# Tuning a nanobody against a DjlA N-terminal domain protein

The target is a co-chaperone DjlA N-terminal domain-containing protein from Fulvivirga, possibly just one domain of it: MSDLIRNIKLEHFINLVSVAFADGFIEDVERECLEERAIELGLLPEQIMSVMANIENLEFIVPELSEAKEEQLADVVFMSMVDGNIEEKEYLLCLNIAERLELKKSDLDEVIALTKRLWSRNN

The starting binder is a 119-residue nanobody: ELQLVESGGGLVQAGGSLTVSCAASGDTFSNFAMGWSRQAPGKERELVAEIDTDGGTNYADTVKGRFTISRDNAKNTLYLQMNSLKPEDTAMYYCAAAYLSDDRLSRHWGQGTQVTVSG

Here is the predicted structure of the unmutated complex.
Amino acid sequence: MSDLIRNIKLEHFINLVSVAFADGFIEDVERECLEERAIELGLLPEQIMSVMANIENLEFIVPELSEAKEEQLADVVFMSMVDGNIEEKEYLLCLNIAERLELKKSDLDEVIALTKRLWSRNN
Amino acid sequence: ELQLVESGGGLVQAGGSLTVSCAASGDTFSNFAMGWSRQAPGKERELVAEIDTDGGTNYADTVKGRFTISRDNAKNTLYLQMNSLKPEDTAMYYCAAAYLSDDRLSRHWGQGTQVTVSG
């Protein structure tokens, strides 16, 4: 994975964490799951640690290009899923992000459904 | 990289039939879940039909019973047979291929083919 691509995925992680921390709190179990999924996405441990150390100062970044919005939604869904499943709390985080990207609930639901179906074929 | 080219669009009378095709090249077509989406001017893109790598299909409620998606992996071609066409079916029809890259969804889109249904 190139450094440019990894930095783009880092923005996606920053956005997800910023929404997850919106109430000033993130549960330890949720934080650990997000960090593990971020490593699986290809982020470096030091990048993840830097984001979490600055969690109170994170700002949501909206990309300008439509292709970048779709890629972010795919990465955010990936980080929000465990074993091909997404729980209600994580779904609501993804929905908040989709709305901030000016996307519809139907766009999110399509990404989730495709990801689940393709994941079950591979596992 | 996978490239997708749609064809077969055109003008058709309401109640008529039309088949649109999507030719794939540059990768192993059988590894992709395939689908058709459509977008009318000023409206959101909507999923029309999808077909999985094992042949399983799913359809939007608005087209169930009228449209049939199929794939021919030997010819690297995706099809959408559209019957009982209505003016509401007028749209640009896009072919899409989906797969997981390291468990993350990735999609490729074609440029689209126009279907126009006159009443």
């Amino acid at each position: 994975m190139s450094d440019l691509i990894r930095n783009i995925k880092l923005e996606h992680f920053i956005n997800l964490v910023s929404v997850a921390f919106a109430d000033g709190f993130i549960e330890d179990v949720e934080r650990e799951c997000l960090e593990e999924r971020a490593i699986e996405l290809g982020l470096l441990p030091e990048q993840i640690m830097s984001v979490m150390a600055n969690i109170e100062n994170l700002e949501f970044i909206v990309p300008e290009l439509s292709e970048a919005k779709e890629e972010q939604l795919a990465d955010v869904v990936f980080m929000s899923m465990v074993d091909g499943n997404i729980e209600e709390k994580e779904y609501l985080l993804c929905l908040n992000i989709a709305e901030r990207l000016e996307l519809k609930k139907s766009d999110l639901d399509e990404v989730i459904a495709l990801t689940k179906r393709l994941w079950s074929r591979n596992n | 990289e996978l490239q997708l080219v749609e064809s077969g669009g055109g003008l058709v009378q309401a109640g008529g039939s039309l088949t649109v095709s999507c030719a794939a090249s540059g990768d192993t077509f059988s590894n992709f879940a395939m689908g058709w989406s459509r977008q009318a001017p000023g409206k959101e893109r909507e999923l029309v039909a999808e077909i999985d790598t094992d042949g399983g299909t799913n359809y939007a409620d608005t087209v169930k019973g009228r449209f049939t998606i199929s794939r021919d992996n030997a010819k690297n071609t995706l099809y959408l047979q559209m019957n009982s066409l209505k003016p509401e079916d007028t749209a640009m029809y896009y072919c899409a291929a989906a797969y997981l890259s390291d468990d993350r969804l990735s999609r490729h889109w074609g440029q689209g083919t126009q279907v126009t249904v006159s009443g």

Residues are numbered sequentially along each chain, not by an antibody scheme. All structures and outcomes here come from computational prediction and evaluation of the interface, not from measurement.

The site is mostly helical. The binder's CDR3 loop covers a hydrophobic patch that includes target Phe78, Leu114, Leu118 and Trp119, while acidic CDR2 residues pair with target Arg117 and Arg121. Each trial edits the binder and is compared with the best design so far, the parent sequence.

## Trial 1

Leu100→Ile and Asp102→Pro alter CDR3, where Leu100 rests against target Thr115, Leu118 and Trp119, and Asp102 grazes Phe78. The variant ranks far worse. No reliable pose emerges, but branching near the backbone and a rigid proline could each distort the loop.

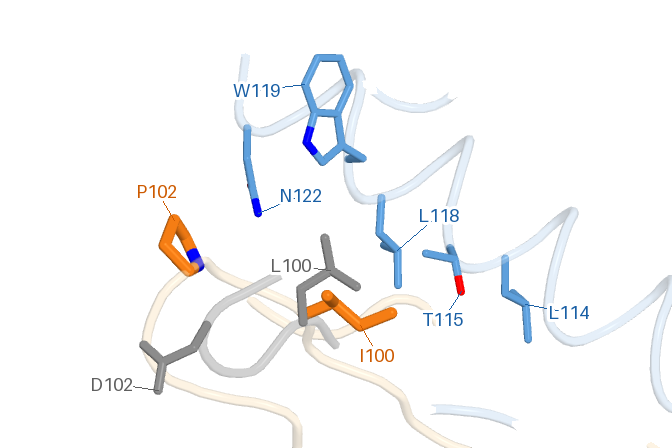
Leu100→Ile and Asp102→Pro with target Thr115, Leu118 and Trp119; old side chains are gray, new ones orange and target residues blue. These views use one predicted model apiece and draw its polar contacts as dashes; only those that persist from model to model count as bonds in the text.

## Trial 2

Leu100→Val shortens the same leucine, and Arg107→Ser replaces a CDR3 residue that forms salt bridges with target Glu70 and Glu110 and lies against Leu114. Predicted binding is far weaker, and the binder cannot be placed confidently. Smaller side chains may leave the hydrophobic patch poorly covered.

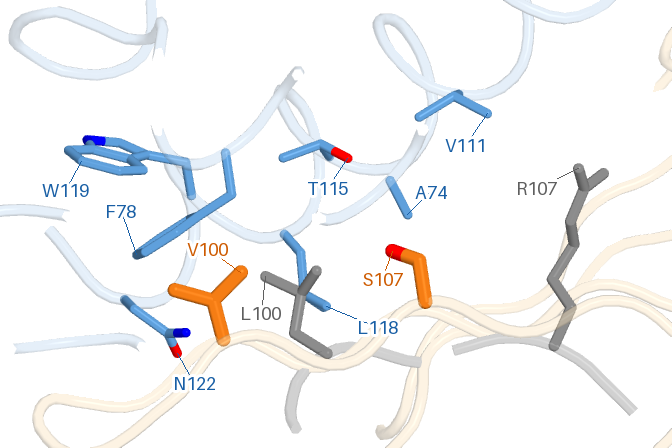
Leu100→Val and Arg107→Ser with target Phe78, Val111, Leu118 and Trp119.

## Trial 3

Tyr99→Ile and Asp103→His change CDR3 residues that brush target Leu118 and press on Phe78, respectively. This design ranks better and becomes the parent sequence. Ile99 remains peripheral, His103 meets target Glu36 and Glu40, and binder Leu100 now reaches Phe78. Removing a negative charge plausibly lets the loop settle beside the glutamates, though neither edit is tested alone.

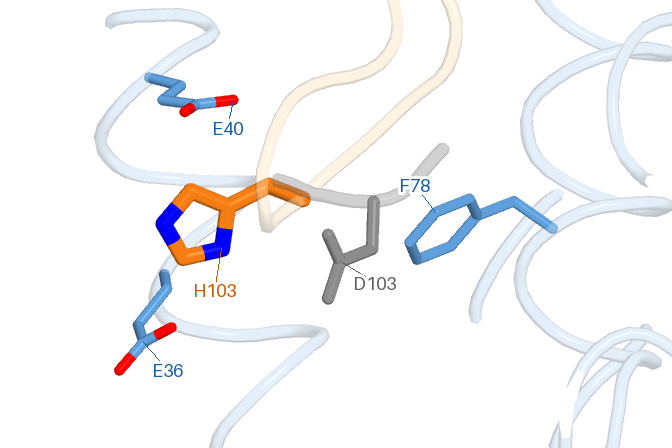
Asp103→His with target Glu36, Glu40 and Phe78.

## Trial 4

Asn58→Leu changes a CDR2 residue with no consistent contact, and Ile99→Arg one that skims target Leu118. The variant is predicted to bind more tightly, and both edits carry forward. Leu58 only grazes target Arg117, as Arg99 does Leu118, so the contacts do not explain the gain.

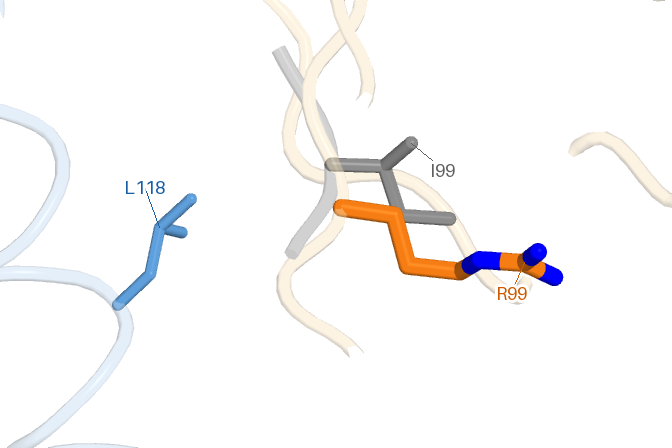
Ile99→Arg with target Leu118.

## Trial 5

Asp52→Glu lengthens a CDR2 partner of target Arg121, while Arg107→Tyr replaces the residue pairing with target Glu110 and touching Leu114. The result ranks far worse. Glu52 keeps its salt bridge and Tyr107 contacts target Val111 and Leu114, but the Glu110 pairing disappears and framework contacts rearrange. The cost may lie in this combination rather than in either residue itself.

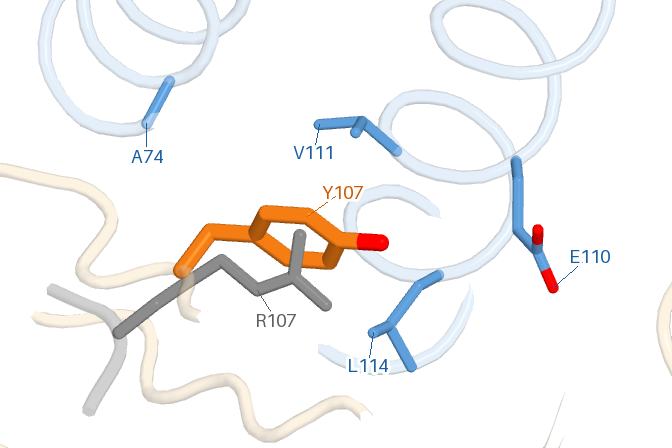
Arg107→Tyr with target Glu110, Val111 and Leu114.

## Trial 6

Asp54→Glu and Arg104→Lys both preserve charge. Asp54 in CDR2 pairs with target Arg121, and Arg104 in CDR3 pairs with target Glu40 while lying against the like-charged Arg37. The variant is predicted to bind more weakly. The lysine keeps those contacts, but Glu54 loses its hold on the target, suggesting that this salt bridge depends on side-chain length.

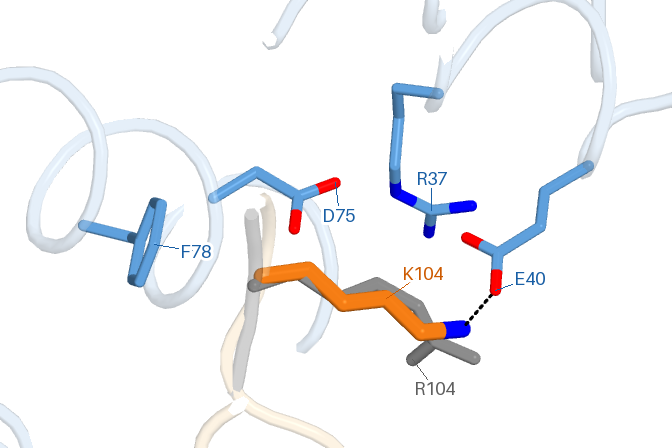
Arg104→Lys with target Arg37 and Glu40.

## Trial 7

Leu100→His, His103→Trp and Leu105→Val come together in CDR3. Leu100 sits on target Phe78, Leu118 and Trp119, His103 hydrogen-bonds to Glu40, and Leu105 touches Ala74 and Leu114. The design ranks far worse and has no dependable pose. Changing polarity and size at these contacts probably spoils the loop's fit.

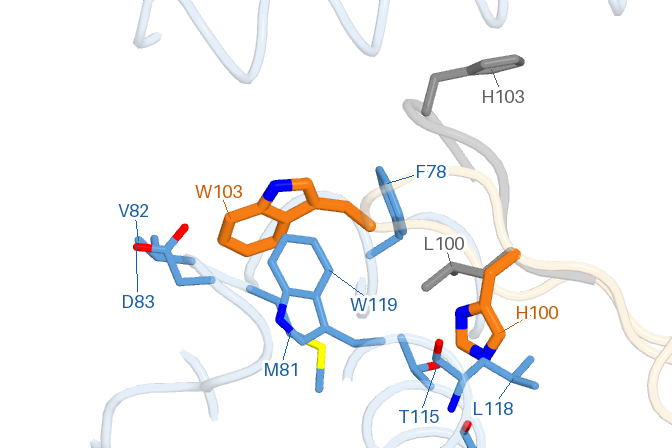
Leu100→His and His103→Trp with target Phe78, Leu118 and Trp119.

## Trial 8

Leu100→Arg, Arg104→Tyr and Arg107→Val replace the leucine on the hydrophobic patch and the partners of target Glu40 and Glu110. Modelled binding is much weaker, with the pose left uncertain. A charge on a nonpolar surface and the removal of salt bridges are both plausible causes.

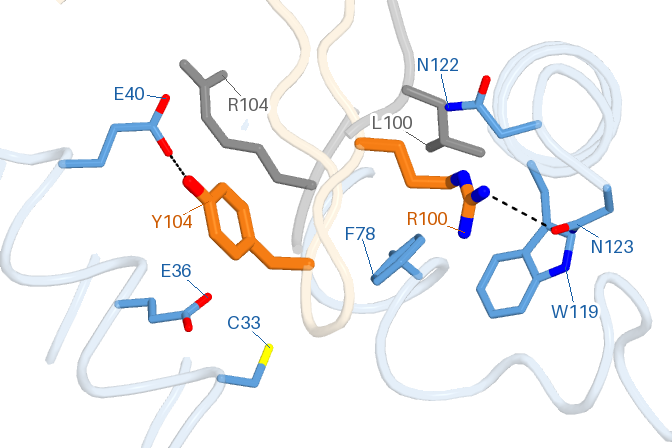
Leu100→Arg and Arg104→Tyr with target Glu40, Phe78 and Trp119.

## Trial 9

Asp52→Asn and Asp102→Asn neutralize a salt-bridge partner of target Arg121 and a residue grazing Phe78. The variant ranks about the same, so the parent sequence stays. Asn52 still lies against Arg121, and binder His103 adds contacts with target Cys33 and Arg37. The salt bridge appears dispensable, unless these gains offset its loss.

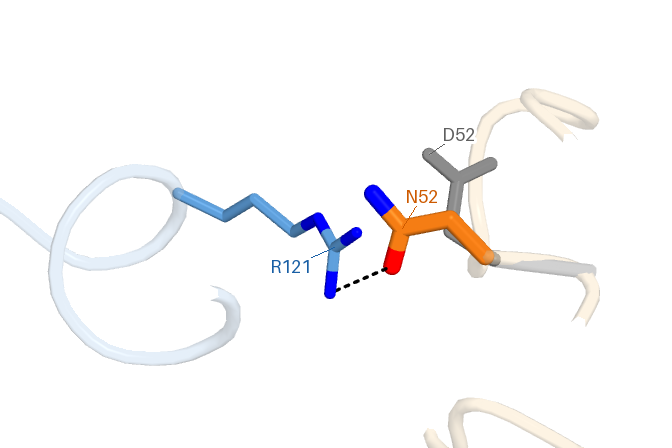
Asp52→Asn with target Arg121.

## Trial 10

The edits are Ser101→Thr, Arg104→Gly and Arg107→Tyr. Ser101 in CDR3 brushes target Phe78, Arg104 pairs with Glu40 beside Arg37, and Arg107 contacts Glu110 and Leu114. Predicted to bind more tightly, this becomes the parent sequence.

Thr101 hydrogen-bonds to target Glu40, Gly104 removes the positive charge near Arg37, and Tyr107 lies across Glu70, Ala74 and Leu114. The loop may benefit from shedding repulsion while keeping Glu40 engaged. The same tyrosine appears in trial 5, so an edit must be judged with its companions.

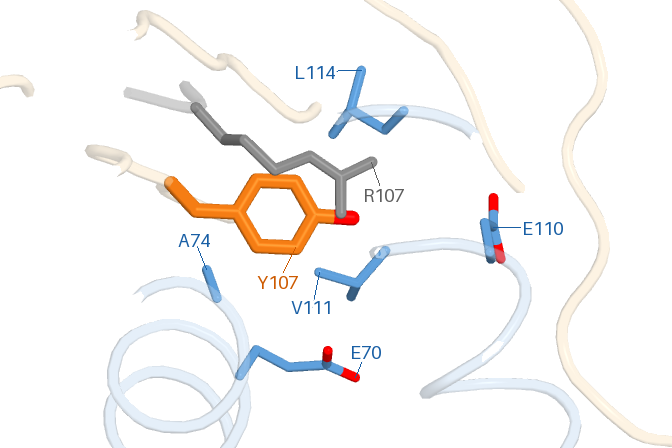
Arg107→Tyr with target Glu70, Ala74, Glu110 and Leu114.

## Trial 11

Thr53→Asp changes a CDR2 residue just reaching target Arg121, and Tyr107→Trp enlarges the ring on target Glu70, Ala74 and Leu114. The pair ranks far worse. Asp53 gains a salt bridge to Arg121, but Trp107 trades Glu70 for Val111, and binder Arg45 loses its pairing with target Asp107. The larger ring may fit poorly enough to outweigh the added attraction.

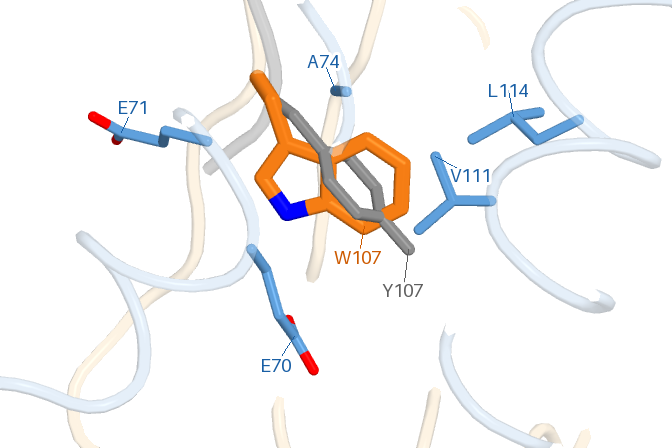
Tyr107→Trp with target Glu70, Ala74, Val111 and Leu114.

## Trial 12

His103→Ser accompanies Ser106→Ile in CDR3. His103 lies along target Glu36, Arg37 and Glu40, hydrogen-bonding to the last, while binder Ser106 skims Arg37. Predicted binding weakens. Ser103 keeps a side-chain hydrogen bond to Glu40 but not the backbone one, and binder Leu105 loses its backbone bond to Arg37. Ile106 stays peripheral. Serine may cover this helix less well than histidine.

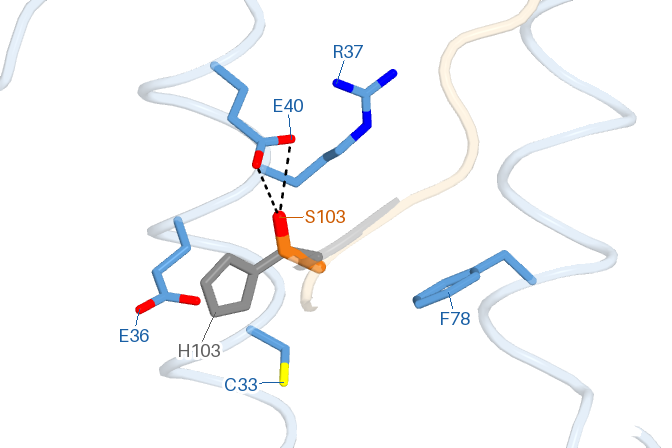
His103→Ser with target Cys33, Glu36, Arg37 and Glu40.

## Trial 13

Asp52→Tyr replaces a partner of target Arg121, and Ser106→Ile again changes the residue skimming Arg37. The ranking is essentially unchanged, and neither edit is kept. Tyr52 rests on target Leu118 and Arg121, perhaps compensating for the lost salt bridge. The same backbone bonds vanish as in trial 12, which points tentatively to the histidine side chain as the important loss there.

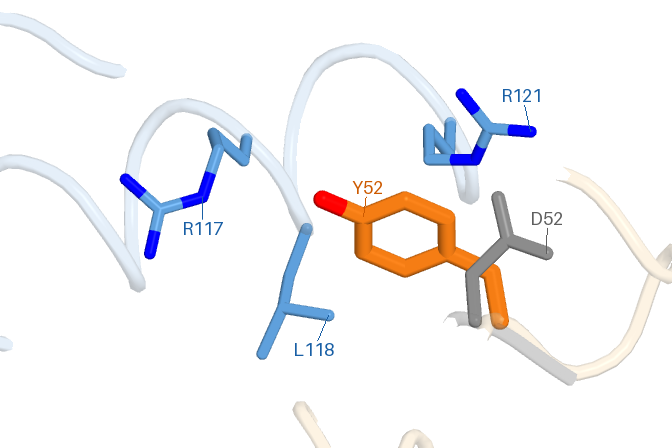
Asp52→Tyr with target Arg117, Leu118 and Arg121.

## Trial 14

His103→Ser and Tyr107→Arg remove the ring on target Glu36, Arg37 and Glu40 and the ring on Glu70, Ala74 and Leu114. The variant is predicted to bind far more weakly. The pose shifts: Arg107 regains target Glu110, while Ser103 makes a backbone hydrogen bond to target Lys9. Together, the rings probably help hold the parent sequence in its orientation.

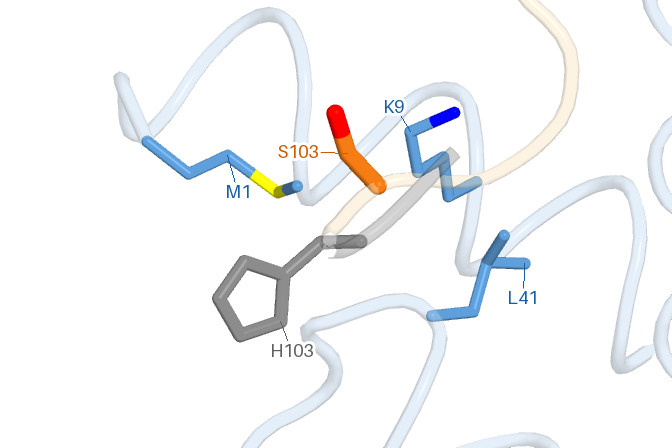
His103→Ser with target Met1, Lys9 and Leu41.

## Trial 15

This trial combines Leu100→Lys, Asp102→Phe and Leu105→Tyr. Leu100 occupies the hydrophobic patch, and Asp102 sits near the like-charged target Glu40. Leu105 touches target Ala74 and Phe78 and makes backbone hydrogen bonds to Arg37 and Asp75. The design ranks far worse, without a trustworthy pose. Charge and bulk in place of the leucines may overwhelm any relief of repulsion.

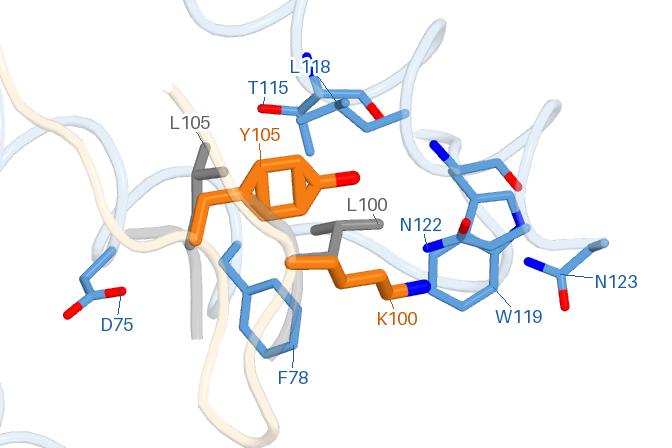
Leu105→Tyr and Leu100→Lys with target Asp75, Phe78, Leu118 and Trp119.

## Trial 16

Leu100→Ile reshapes the side chain on target Phe78, Leu118 and Trp119, and Asp102→Thr removes the charge near Glu40. Computed binding is far weaker. Ile100 touches the same target residues and Thr102 grazes Glu40, so the contacts offer no clear explanation. Together with trial 1, this suggests that leucine's exact shape matters, although both trials also change position 102.

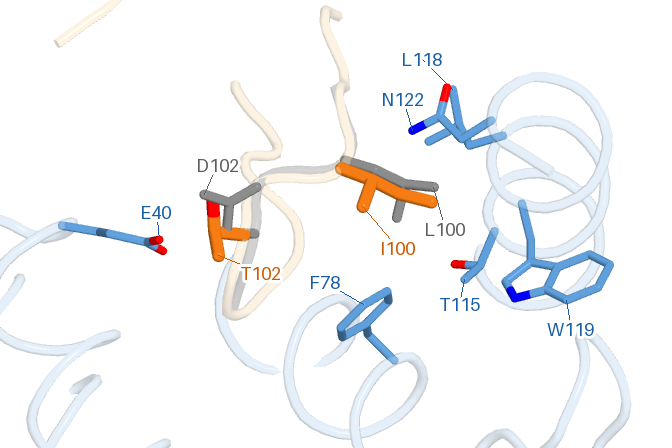
Leu100→Ile and Asp102→Thr with target Glu40, Phe78, Leu118 and Trp119.

## What the predictions favor

The best design comes from trial 10. It ranks far better than the start and has a confidently predicted interface. Its net edits are Asn58→Leu, Tyr99→Arg, Ser101→Thr, Asp103→His, Arg104→Gly and Arg107→Tyr.

Final sequence: ELQLVESGGGLVQAGGSLTVSCAASGDTFSNFAMGWSRQAPGKERELVAEIDTDGGTLYADTVKGRFTISRDNAKNTLYLQMNSLKPEDTAMYYCAAARLTDHGLSYHWGQGTQVTVSG

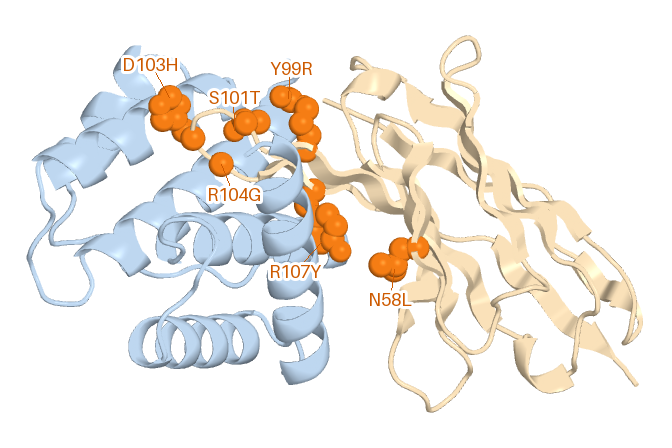
The final complex, with the target pale blue, the binder pale orange and side chains that differ from the start as orange spheres.

The predictions favor a hydrophobic CDR3 core, with binder Leu100 on target Phe78, Leu118 and Trp119, and binder Leu105 on Ala74 and Phe78. Tyrosine at binder position 107 extends this core over target Leu114 and is favored in the company of Thr101 and Gly104. Beside it, the polar Thr101 and His103 hydrogen-bond to target Glu40, while Gly104 keeps positive charge away from target Arg37.

Complementary charges line the rim. Binder Arg45 pairs with target Glu70 and Asp107, binder Glu50 with Arg117, and binder Asp52 with Arg121, though position 52 also appears to tolerate asparagine or tyrosine.

The predictions argue most strongly against replacing Leu100: every variant that does so ranks far worse, although each carries other edits too. They also disfavor the combinations that put serine or tryptophan at binder position 103, tryptophan at 107, or the longer glutamate at 52 or 54.